# A nanobody on a PWWP domain: problems and solutions

The target is a PWWP domain-containing protein from Pancrustacea, and the sequence shown may be one domain of it.

Target sequence: MTEGYKLGDLVWAKMKGFSPWPGRVSIPTPELKHPKKGMSVQCIYFFGTNNYAWIEEHNIKPYQEHKEQLIKSSKSAAFKEACNQIEDYIVHPEVR

Starting nanobody sequence: EVQLVESGGGLVQAGGSLRLSCVASGITYGLLHMAWYRQPPGNERDWVATILNKTPVYADSVKGRFTVSRDNAKNTLYLQMNSLEPEDTATYYCWDRLDRIWGQGTLVTVSS

The predicted pose of the binder on its target:
């Protein structure tokens, strides 16, 4: 059995209506209600948009392993900004 | 209390190899998001490498020469440095992103 995602893992997460989006596995805010029991979900913080959502694990991919392909998923300014933010997060220790 | 202690630095000739260790104690999240930085004499601290989940990420200047790894049983992060160049001379620090703690550093000097 493979290890699941862990707190702080950098990922691409897919939400309906969006390209795969850079994020990280996070602790949910108190306001974010957990989905029904029995679902395999992770709480994802999304770079660029600064929001949290529960994402099913099959819609999540590890960031670095899939970066070469997925960083090209969109041409939008919002997507490019999100990608800049996750890269800054990796390189700069002060970035939250 | 969280502590990171680097070791393994020293004087090495150009083309040589060196392995640095970063031993962690009291860490809250384990070695989940660990990184190496280096500070050349008289310069700012520069990013070297990050180990996140299982896939490390490297600065362009060290790709193919440096390898980061960890041994969770020993709470130790490693940096294997091969094909060392004088430009790699620096104090090397490990960084725990989730605990936001630096080590004290270990000096690497690469002679020509």
């Amino acid at each position: 059995m493979t290890e699941g995602y862990k707190l702080g893992d950098l990922v691409w997460a897919k939400m309906k209506g969006f390209s795969p989006w850079p994020g990280r596995v996070s602790i949910p805010t108190p306001e974010l209600k957990h989905p029904k029991k029995g679902m395999s979900v992770q709480c994802i913080y999304f770079f660029g948009t600064n929001n949290y959502a529960w994402i099913e694990e099959h819609n999540i991919k590890p960031y670095q392993e899939h970066k070469e392909q997925l960083i090209k998923s969109s041409k939008s300014a919002a997507f490019k900004e999100a990608c800049n933010q996750i890269e800054d997060y990796i390189v700069h220790p002060e970035v939250r | 209390e969280v502590q990171l202690v680097e070791s393994g630095g020293g004087l090495v000739q150009a083309g040589g190899s060196l392995r640095l260790s970063c031993v962690a104690s009291g860490i809250t999240y384990g070695l989940l998001h660990m990184a190496w930085y280096r500070q050349p004499p008289g310069n700012e601290r520069d990013w070297v490498a990050t180990i996140l989940n299982k896939t490390p990420v490297y600065a362009d200047s060290v790709k193919g020469r440096f390898t980061v790894s960890r041994d969770n049983a020993k709470n130790t992060l490693y940096l294997q440095m091969n094909s060392l160049e004088p430009e790699d001379t620096a104090t090397y620090y490990c960084w725990d992103r989730l605990d936001r703690i630096w080590g004290q550093g270990t000096l690497v000097t690469v002679s020509s």

Every structure and every effect on binding described here was computed, the effects from interface scores, and none was tested at the bench. Residues are numbered sequentially along each chain.

## CDR2 and CDR3 beside Asp9, Gln64 and Pro93

Problem: The first design carries Asn53→Asp/Arg100→Lys. In the starting nanobody, Asn53 in CDR2 contacts the target's Asp9 and hydrogen-bonds to it. Arg100 in CDR3 hydrogen-bonds to the backbone of target Pro93, although it sits near Arg96, which has the same charge. After this double replacement, is binding to the target predicted to go down?

Solution: Yes, it is predicted to go down, so the starting nanobody remains the working design. The model finds no reliable placement for the variant, so its new contacts cannot be read. One likely factor is that Asp53 would set a negative charge beside the target's negative Asp9, but the two replacements are not separated.

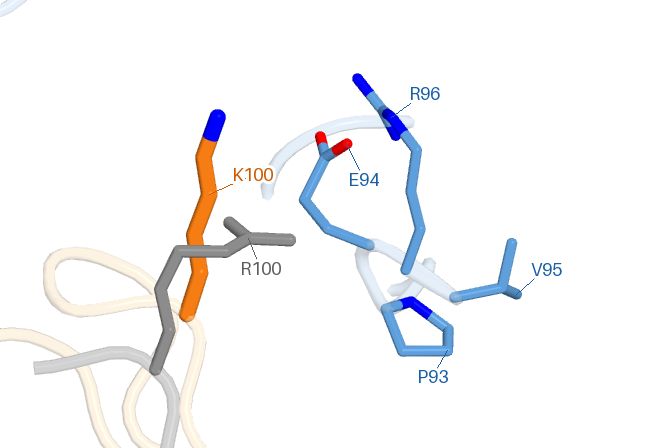
Close-up of Arg100→Lys near target residues Pro93, Glu94, Val95 and Arg96, with the old side chain in gray, the new one in orange and the target in blue. Here and below, any dashes link polar atoms that lie close in one sampled model; the description keeps to bonds found in a majority of the models.

Problem: Consider Thr55→Asn/Arg100→Tyr. Thr55 in CDR2 touches target residues Gln64 and Glu65 and hydrogen-bonds to Glu65, while Arg100 holds the backbone of Pro93. Does the pair raise, lower or preserve predicted binding?

Solution: It lowers it, by a large margin in the prediction, and the working design is unchanged. Again there is no trustworthy placement to inspect. Tyr lacks the long, charged end of Arg, so it may not replace the hydrogen bond to Pro93; how much Asn55 contributes is unknown.

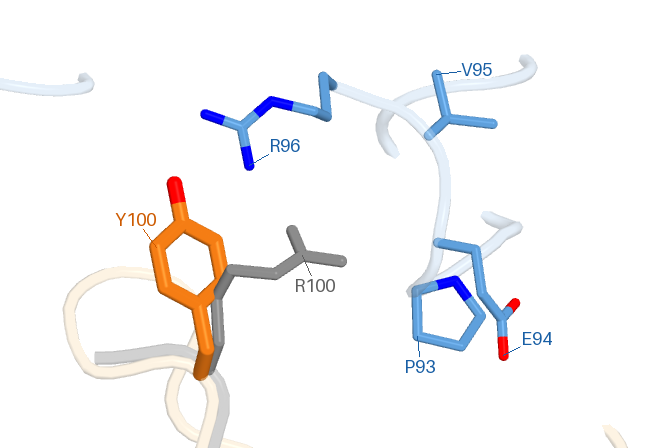
Close-up of Arg100→Tyr, laid onto the earlier design's pose, near target residues Pro93, Glu94, Val95 and Arg96.

Problem: Val57 sits in CDR2 against the target's Gln64. Can the Val57→His variant out-bind the working design in the predictions?

Solution: No, it is predicted to fall short, and Val57 stays. The variant's placement is unreliable, so no contacts explain the loss. His is polar and could in principle suit Gln64, so side-chain chemistry alone does not account for the result.

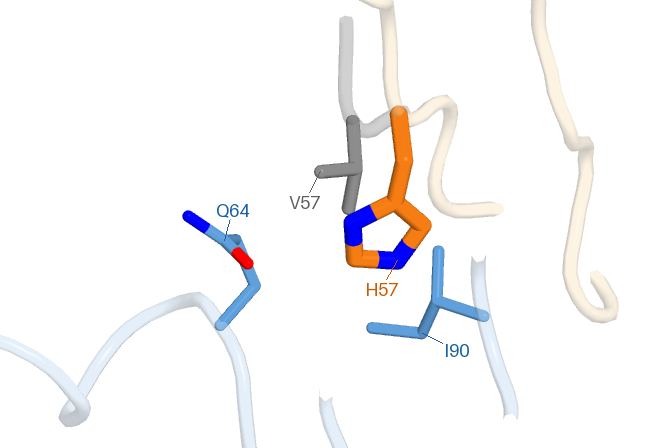
Close-up of Val57→His near target residues Gln64 and Ile90.

## CDR1 and its neighbors near Lys6 and Leu7

Problem: Tyr29 in CDR1 rests against the target's Leu7. What does Tyr29→Asn do to predicted affinity for the target?

Solution: It leaves it about unchanged, and the working design keeps Tyr29. Asn29 has no lasting contact with the target. Since losing the aromatic ring costs little in the prediction, the contact with Leu7 probably contributes little here.

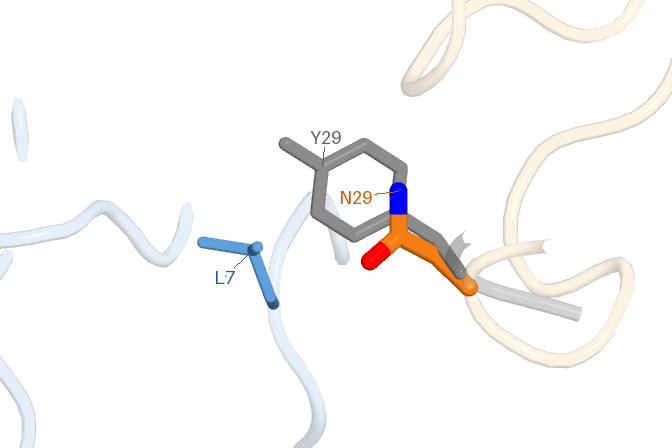
Close-up of Tyr29→Asn near target residue Leu7.

Problem: The next design combines Leu32→Trp/Asn53→Ser/Thr55→Arg. Leu32 in CDR1 lies against target Lys6, Asn53 hydrogen-bonds to Asp9, and Thr55 contacts Gln64 and Glu65. Is binding expected to go down?

Solution: Yes, it is expected to drop sharply, and none of the three is kept. The model gives no dependable pose. Ser is shorter than Asn and may not reach Asp9 as well, but the design cannot show which replacement does the damage.

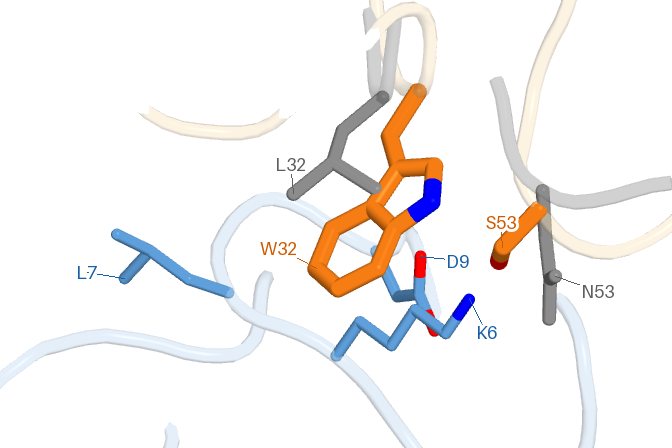
Close-up of Asn53→Ser and Leu32→Trp, laid onto the earlier design's pose, near target residues Lys6, Leu7 and Asp9.

Problem: Consider Tyr29→Trp/Leu52→Phe/Leu98→Phe. Tyr29 touches target Leu7, Leu52 in CDR2 lies against Leu10, and Leu98 in CDR3 only grazes Leu7. Does this trio raise, lower or preserve predicted binding?

Solution: It lowers it by a wide margin, according to the model, so the working design stands. No pose is reliable enough for reading contacts. All three new side chains are larger than the old ones, so crowding is a reasonable suspicion, though not one that can be assigned to a single position.

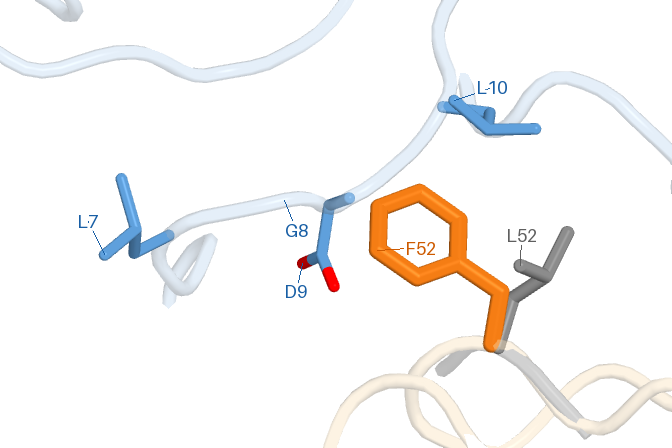
Close-up of Leu52→Phe, laid onto the earlier design's pose, near target residues Leu7, Gly8, Asp9 and Leu10.

## From Lys6 across to Tyr89

Problem: The next design has Lys54→Asp/Thr55→Ile/Arg97→Lys. Lys54 in CDR2 just brushes target Glu3. Thr55 contacts Gln64 and Glu65, with a hydrogen bond to Glu65. Arg97 in CDR3 lies on Tyr89 and hydrogen-bonds to the backbone of Tyr89, His92, Pro93 and Val95. Can this variant out-bind the working design in the predictions?

Solution: Yes, it is predicted to do so, and all three replacements are carried forward. Asp54 forms a salt bridge with Lys6, Ile55 still lies on Gln64, and Lys97 keeps Tyr89 and the backbone bonds to Tyr89 and His92. His33 now hydrogen-bonds to Tyr89 and the backbone of Gly8, and Thr50 to the backbone of Ile90, while Tyr29 and Leu32 lose their contacts with Leu7 and Lys6. The opposite charges of Asp54 and Lys6 probably help, but the gain belongs to the trio.

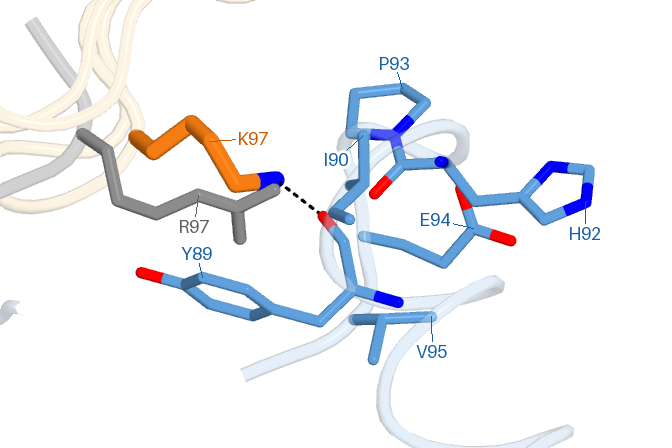
Close-up of Arg97→Lys near target residues Tyr89, Ile90, His92, Pro93, Glu94 and Val95.

Problem: Asp99 in CDR3 has no lasting contact with the target. What does Asp99→His do to predicted affinity?

Solution: It leaves it about the same, and Asp99 stays for now. His99 makes no lasting contact either, which fits the flat result.

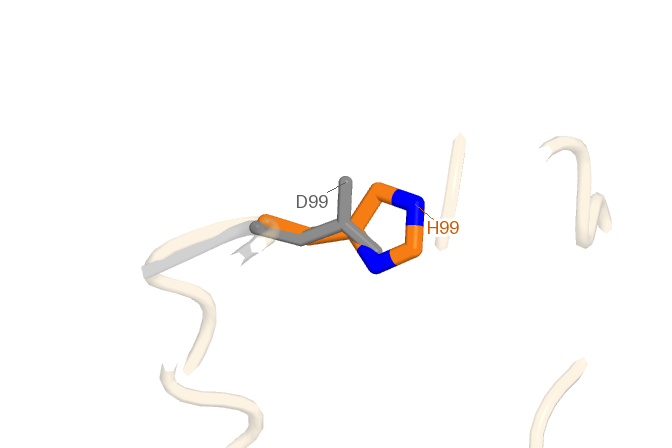
Close-up of Asp99→His, with no target residue close enough to be drawn.

Problem: Val57→His returns, now on the working design with Asp54, Ile55 and Lys97. Val57 touches target residues Gln64 and Ile90. After the replacement, is predicted binding going down?

Solution: No, it is predicted to go up, and His57 joins the working design. His57 covers the same two residues, and Arg100 regains a hydrogen bond to the backbone of Pro93. The same replacement was predicted to hurt in the starting nanobody, so its value seems to depend on the surrounding residues; the contacts do not show exactly how.

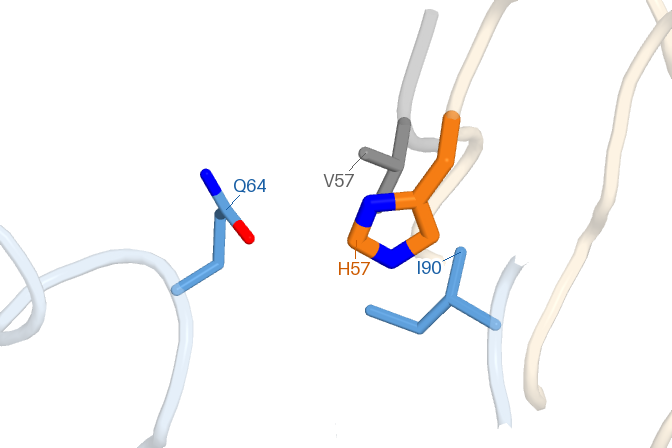
Close-up of Val57→His near target residues Gln64 and Ile90.

## The outer parts of CDR1 and CDR3

Problem: Consider Tyr29→Asp/Asp99→His. Tyr29 now only skims target Ile27, and Asp99 still has no lasting contact. Does the pair raise, lower or preserve predicted binding?

Solution: It raises it in the prediction, and both replacements are carried forward. Neither new side chain holds a target residue. Asn53 gains contact with Lys6, while His33 loses its contact with Tyr89 and its hydrogen bonds to Tyr89 and Gly8. These mixed changes do not explain the gain. Asp99→His alone was level in an earlier working design, but that does not prove Asp29 is responsible.

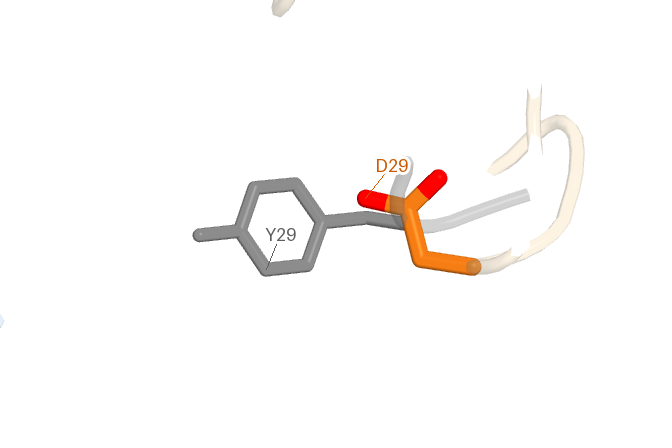
Close-up of Tyr29→Asp, with the old binder laid onto the new pose and no target residue close enough to be drawn.

Problem: Leu98 in CDR3 has no lasting contact with the target in this working design. Can the Leu98→Lys variant out-bind it in the predictions?

Solution: No, it is predicted to fall short, and Leu98 stays. Lys98 does not touch the target steadily. Lys97 gains hydrogen bonds to the backbone of His92 and Val95, and His33 meets Tyr89 again, but Asn53 loses Lys6 and Asp54 loses its salt bridge there. An added positive charge may be unwelcome on a binder that faces Lys6, though this is only an inference.

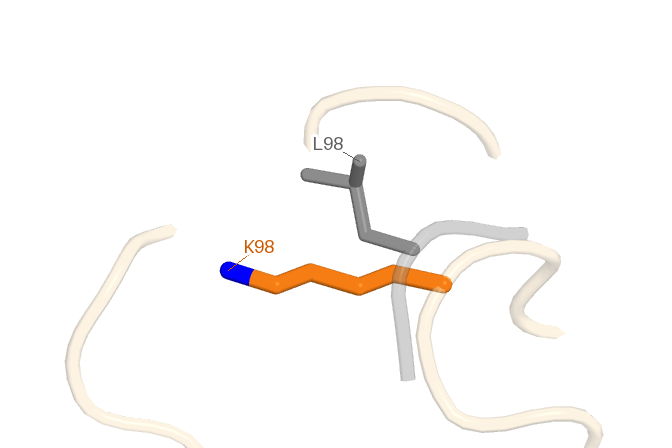
Close-up of Leu98→Lys, with no target residue close enough to be drawn.

## The center of CDR2, facing Leu10 and Ile90

Problem: Leu52 in CDR2 lies against the target's Leu10. What does Leu52→Val do to predicted affinity?

Solution: It raises it, and Val52 enters the working design. Val52 still covers Leu10, while His33 contacts Tyr89 and Thr50 contacts Ile90. There are costs: Asp54 loses its salt bridge with Lys6, and the binder's Arg70 comes near that same positive residue. A likely reason for the gain is that the smaller, still nonpolar Val lets its neighbors fit more closely.

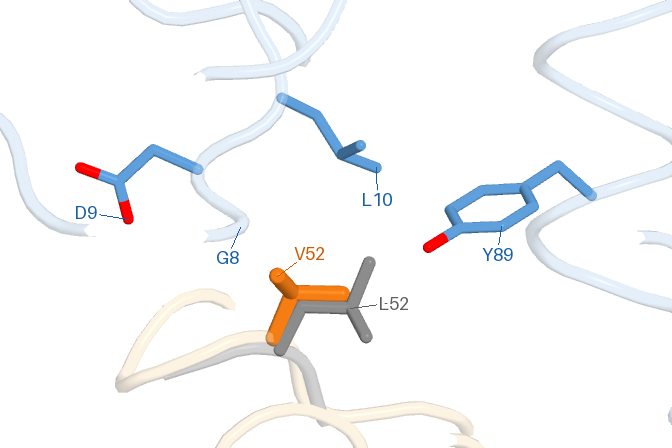
Close-up of Leu52→Val near target residues Gly8, Asp9, Leu10 and Tyr89.

Problem: The next design pairs Leu32→Tyr/His33→Trp in CDR1. Leu32 only skims target Leu7, and His33 lies on Tyr89. Is binding predicted to go down?

Solution: Yes, sharply, so neither replacement is kept. Trp33 covers both Tyr89 and Ile90, and Tyr32 just reaches Lys6, but Val52 loses Leu10. The added bulk may disturb the neighboring fit, so a larger aromatic surface is not automatically a gain.

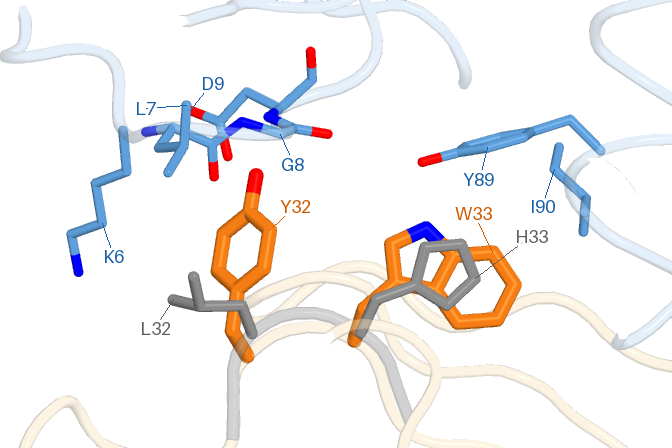
Close-up of His33→Trp and Leu32→Tyr near target residues Lys6, Leu7, Gly8, Asp9, Tyr89 and Ile90.

Problem: Consider Thr50→Arg. Thr50 in CDR2 touches target Ile90 and hydrogen-bonds to its backbone. Does the replacement raise, lower or preserve predicted binding?

Solution: It lowers it, by a large margin in the model, and Thr50 stays. The variant has no reliable placement. Arg is much longer than Thr and carries a charge, which probably suits this close contact with Ile90 poorly.

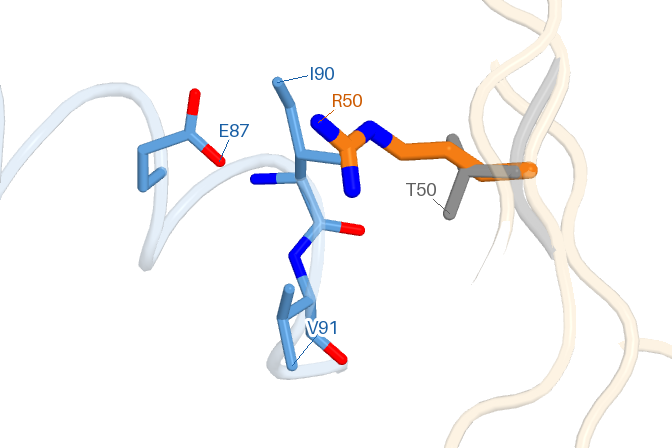
Close-up of Thr50→Arg, laid onto the earlier design's pose, near target residues Glu87, Ile90 and Val91.

## Polar and nonpolar partners along the interface

Problem: The next design carries Leu32→Ala/Asn53→Gln/Ile55→Thr. Leu32 grazes target Leu7. Asn53 touches Lys6 and hydrogen-bonds to Asp9 and the backbone of Leu7. Ile55 lies on Gln64. Can this variant out-bind the working design in the predictions?

Solution: No, it is predicted to fall far short, and all three are dropped. Gln53 keeps Lys6 and the backbone of Leu7 but loses Asp9, Thr55 merely grazes Gln64, and Ala32 still only grazes Leu7. The lost hydrogen bond and the thinner nonpolar cover are both plausible causes, and the design does not divide the blame.

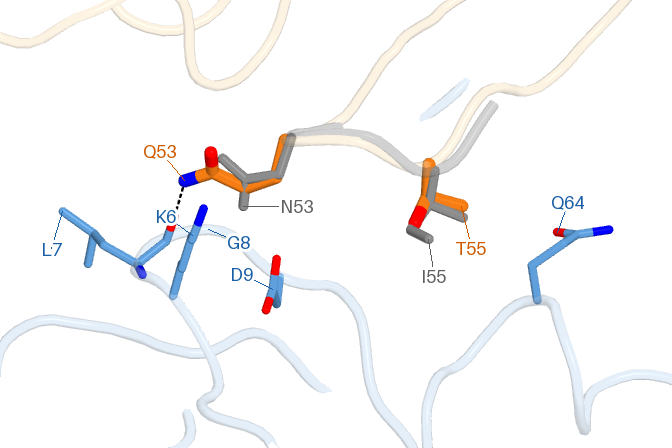
Close-up of Asn53→Gln and Ile55→Thr near target residues Lys6, Leu7, Gly8, Asp9 and Gln64.

Problem: What does Asp54→Asn/Lys97→Arg do to predicted affinity? Asp54 now sits at the margin of target Lys6. Lys97 lies on Tyr89 and hydrogen-bonds to the backbone of Tyr89, His92 and Val95.

Solution: It lowers it greatly in the prediction, so Asp54 and Lys97 remain. Arg97 keeps every contact Lys97 had and adds Pro93, and Asn54 still skims Lys6. The contacts alone do not explain so large a loss. Losing the negative charge near Lys6 may contribute, but the two replacements are not isolated.

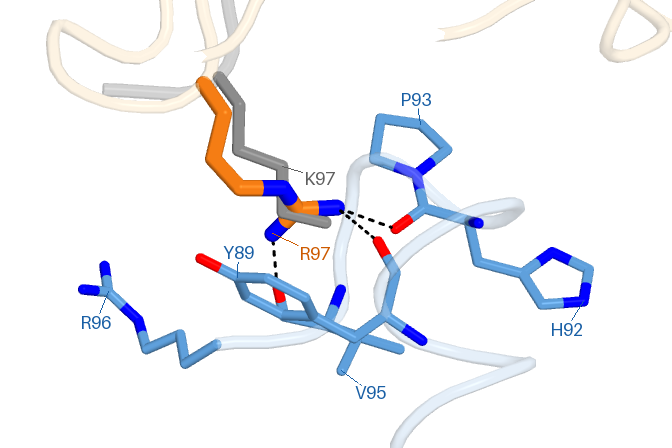
Close-up of Lys97→Arg near target residues Tyr89, His92, Pro93, Val95 and Arg96.

Problem: Leu32→Tyr/Val52→Leu changes a CDR1 residue that grazes target Leu7 and a CDR2 residue that covers Leu10. After this pair, is binding expected to go down?

Solution: Yes, it is expected to go down, and the working design keeps Leu32 and Val52. Leu52 still covers Leu10, but Tyr32 has no lasting contact and Thr50 loses its contact with Ile90. The larger Leu may again crowd its neighbors, although Tyr32 could share the cost.

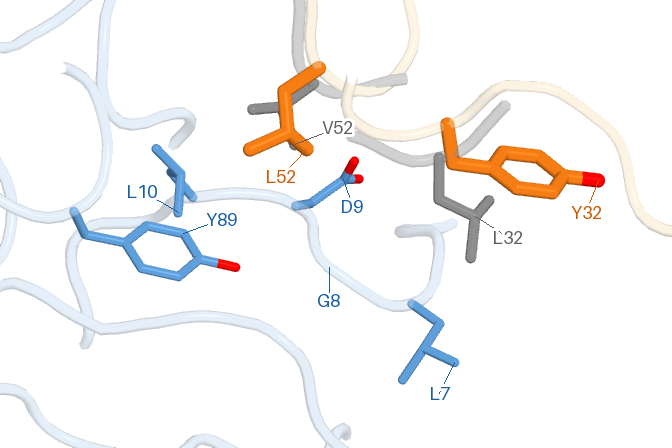
Close-up of Val52→Leu and Leu32→Tyr near target residues Leu7, Gly8, Asp9, Leu10 and Tyr89.

## The whole interface

The overall best is the working design left at this point, which carries Tyr29→Asp/Leu52→Val/Lys54→Asp/Thr55→Ile/Val57→His/Arg97→Lys/Asp99→His. It is predicted to bind far better than the starting nanobody, with a confidently modelled interface.

Final nanobody sequence: EVQLVESGGGLVQAGGSLRLSCVASGITDGLLHMAWYRQPPGNERDWVATIVNDIPHYADSVKGRFTVSRDNAKNTLYLQMNSLEPEDTATYYCWDKLHRIWGQGTLVTVSS

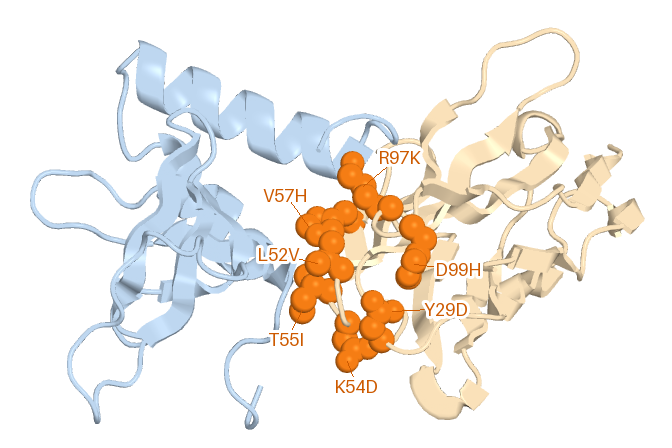
The whole final complex, with the target in pale blue, the binder in pale orange and the side chains that differ from the start shown as orange spheres.

What does this target want from a binder? In CDR2, the predictions favor small or medium side chains that match their partners closely. Position 50 wants a compact polar residue such as Thr, which hydrogen-bonds to the backbone of Ile90; the long, charged Arg is strongly disfavored. Position 52 wants a modest nonpolar residue over Leu10, with Val preferred to Leu. Asn suits position 53, where it reaches Asp9, Lys6 and the backbone of Leu7; Asp, Ser and Gln all appeared in losing designs, but always with other replacements. Ile55 and His57 cover Gln64, and His57 also hydrogen-bonds to it, though His helped only after the surroundings had changed.

Charge matters near Lys6. The predictions favor Asp54 there, with some doubt because it was only ever changed alongside other residues, and they disfavor an extra Lys at position 98. In CDR3, Lys97 lies on Tyr89 and hydrogen-bonds to the backbone of Tyr89, His92 and Val95. Arg100 hydrogen-bonds to the backbone of Glu94 despite the nearby Arg96, and both designs that replaced it lost.

Pro93 is met by the aromatic residues Tyr37, Trp95 and Trp102, while Trp47 covers Ile90 and Val91. These four were never varied, so their importance is inferred from contacts alone. His33 lies on Tyr89, and the one design with Trp there, which also changed Leu32, lost badly. Positions 29 and 99 touch nothing steadily in the best design, so they look more tolerant. Overall, the predictions favor close fit, backbone hydrogen bonds and opposite charges over sheer bulk.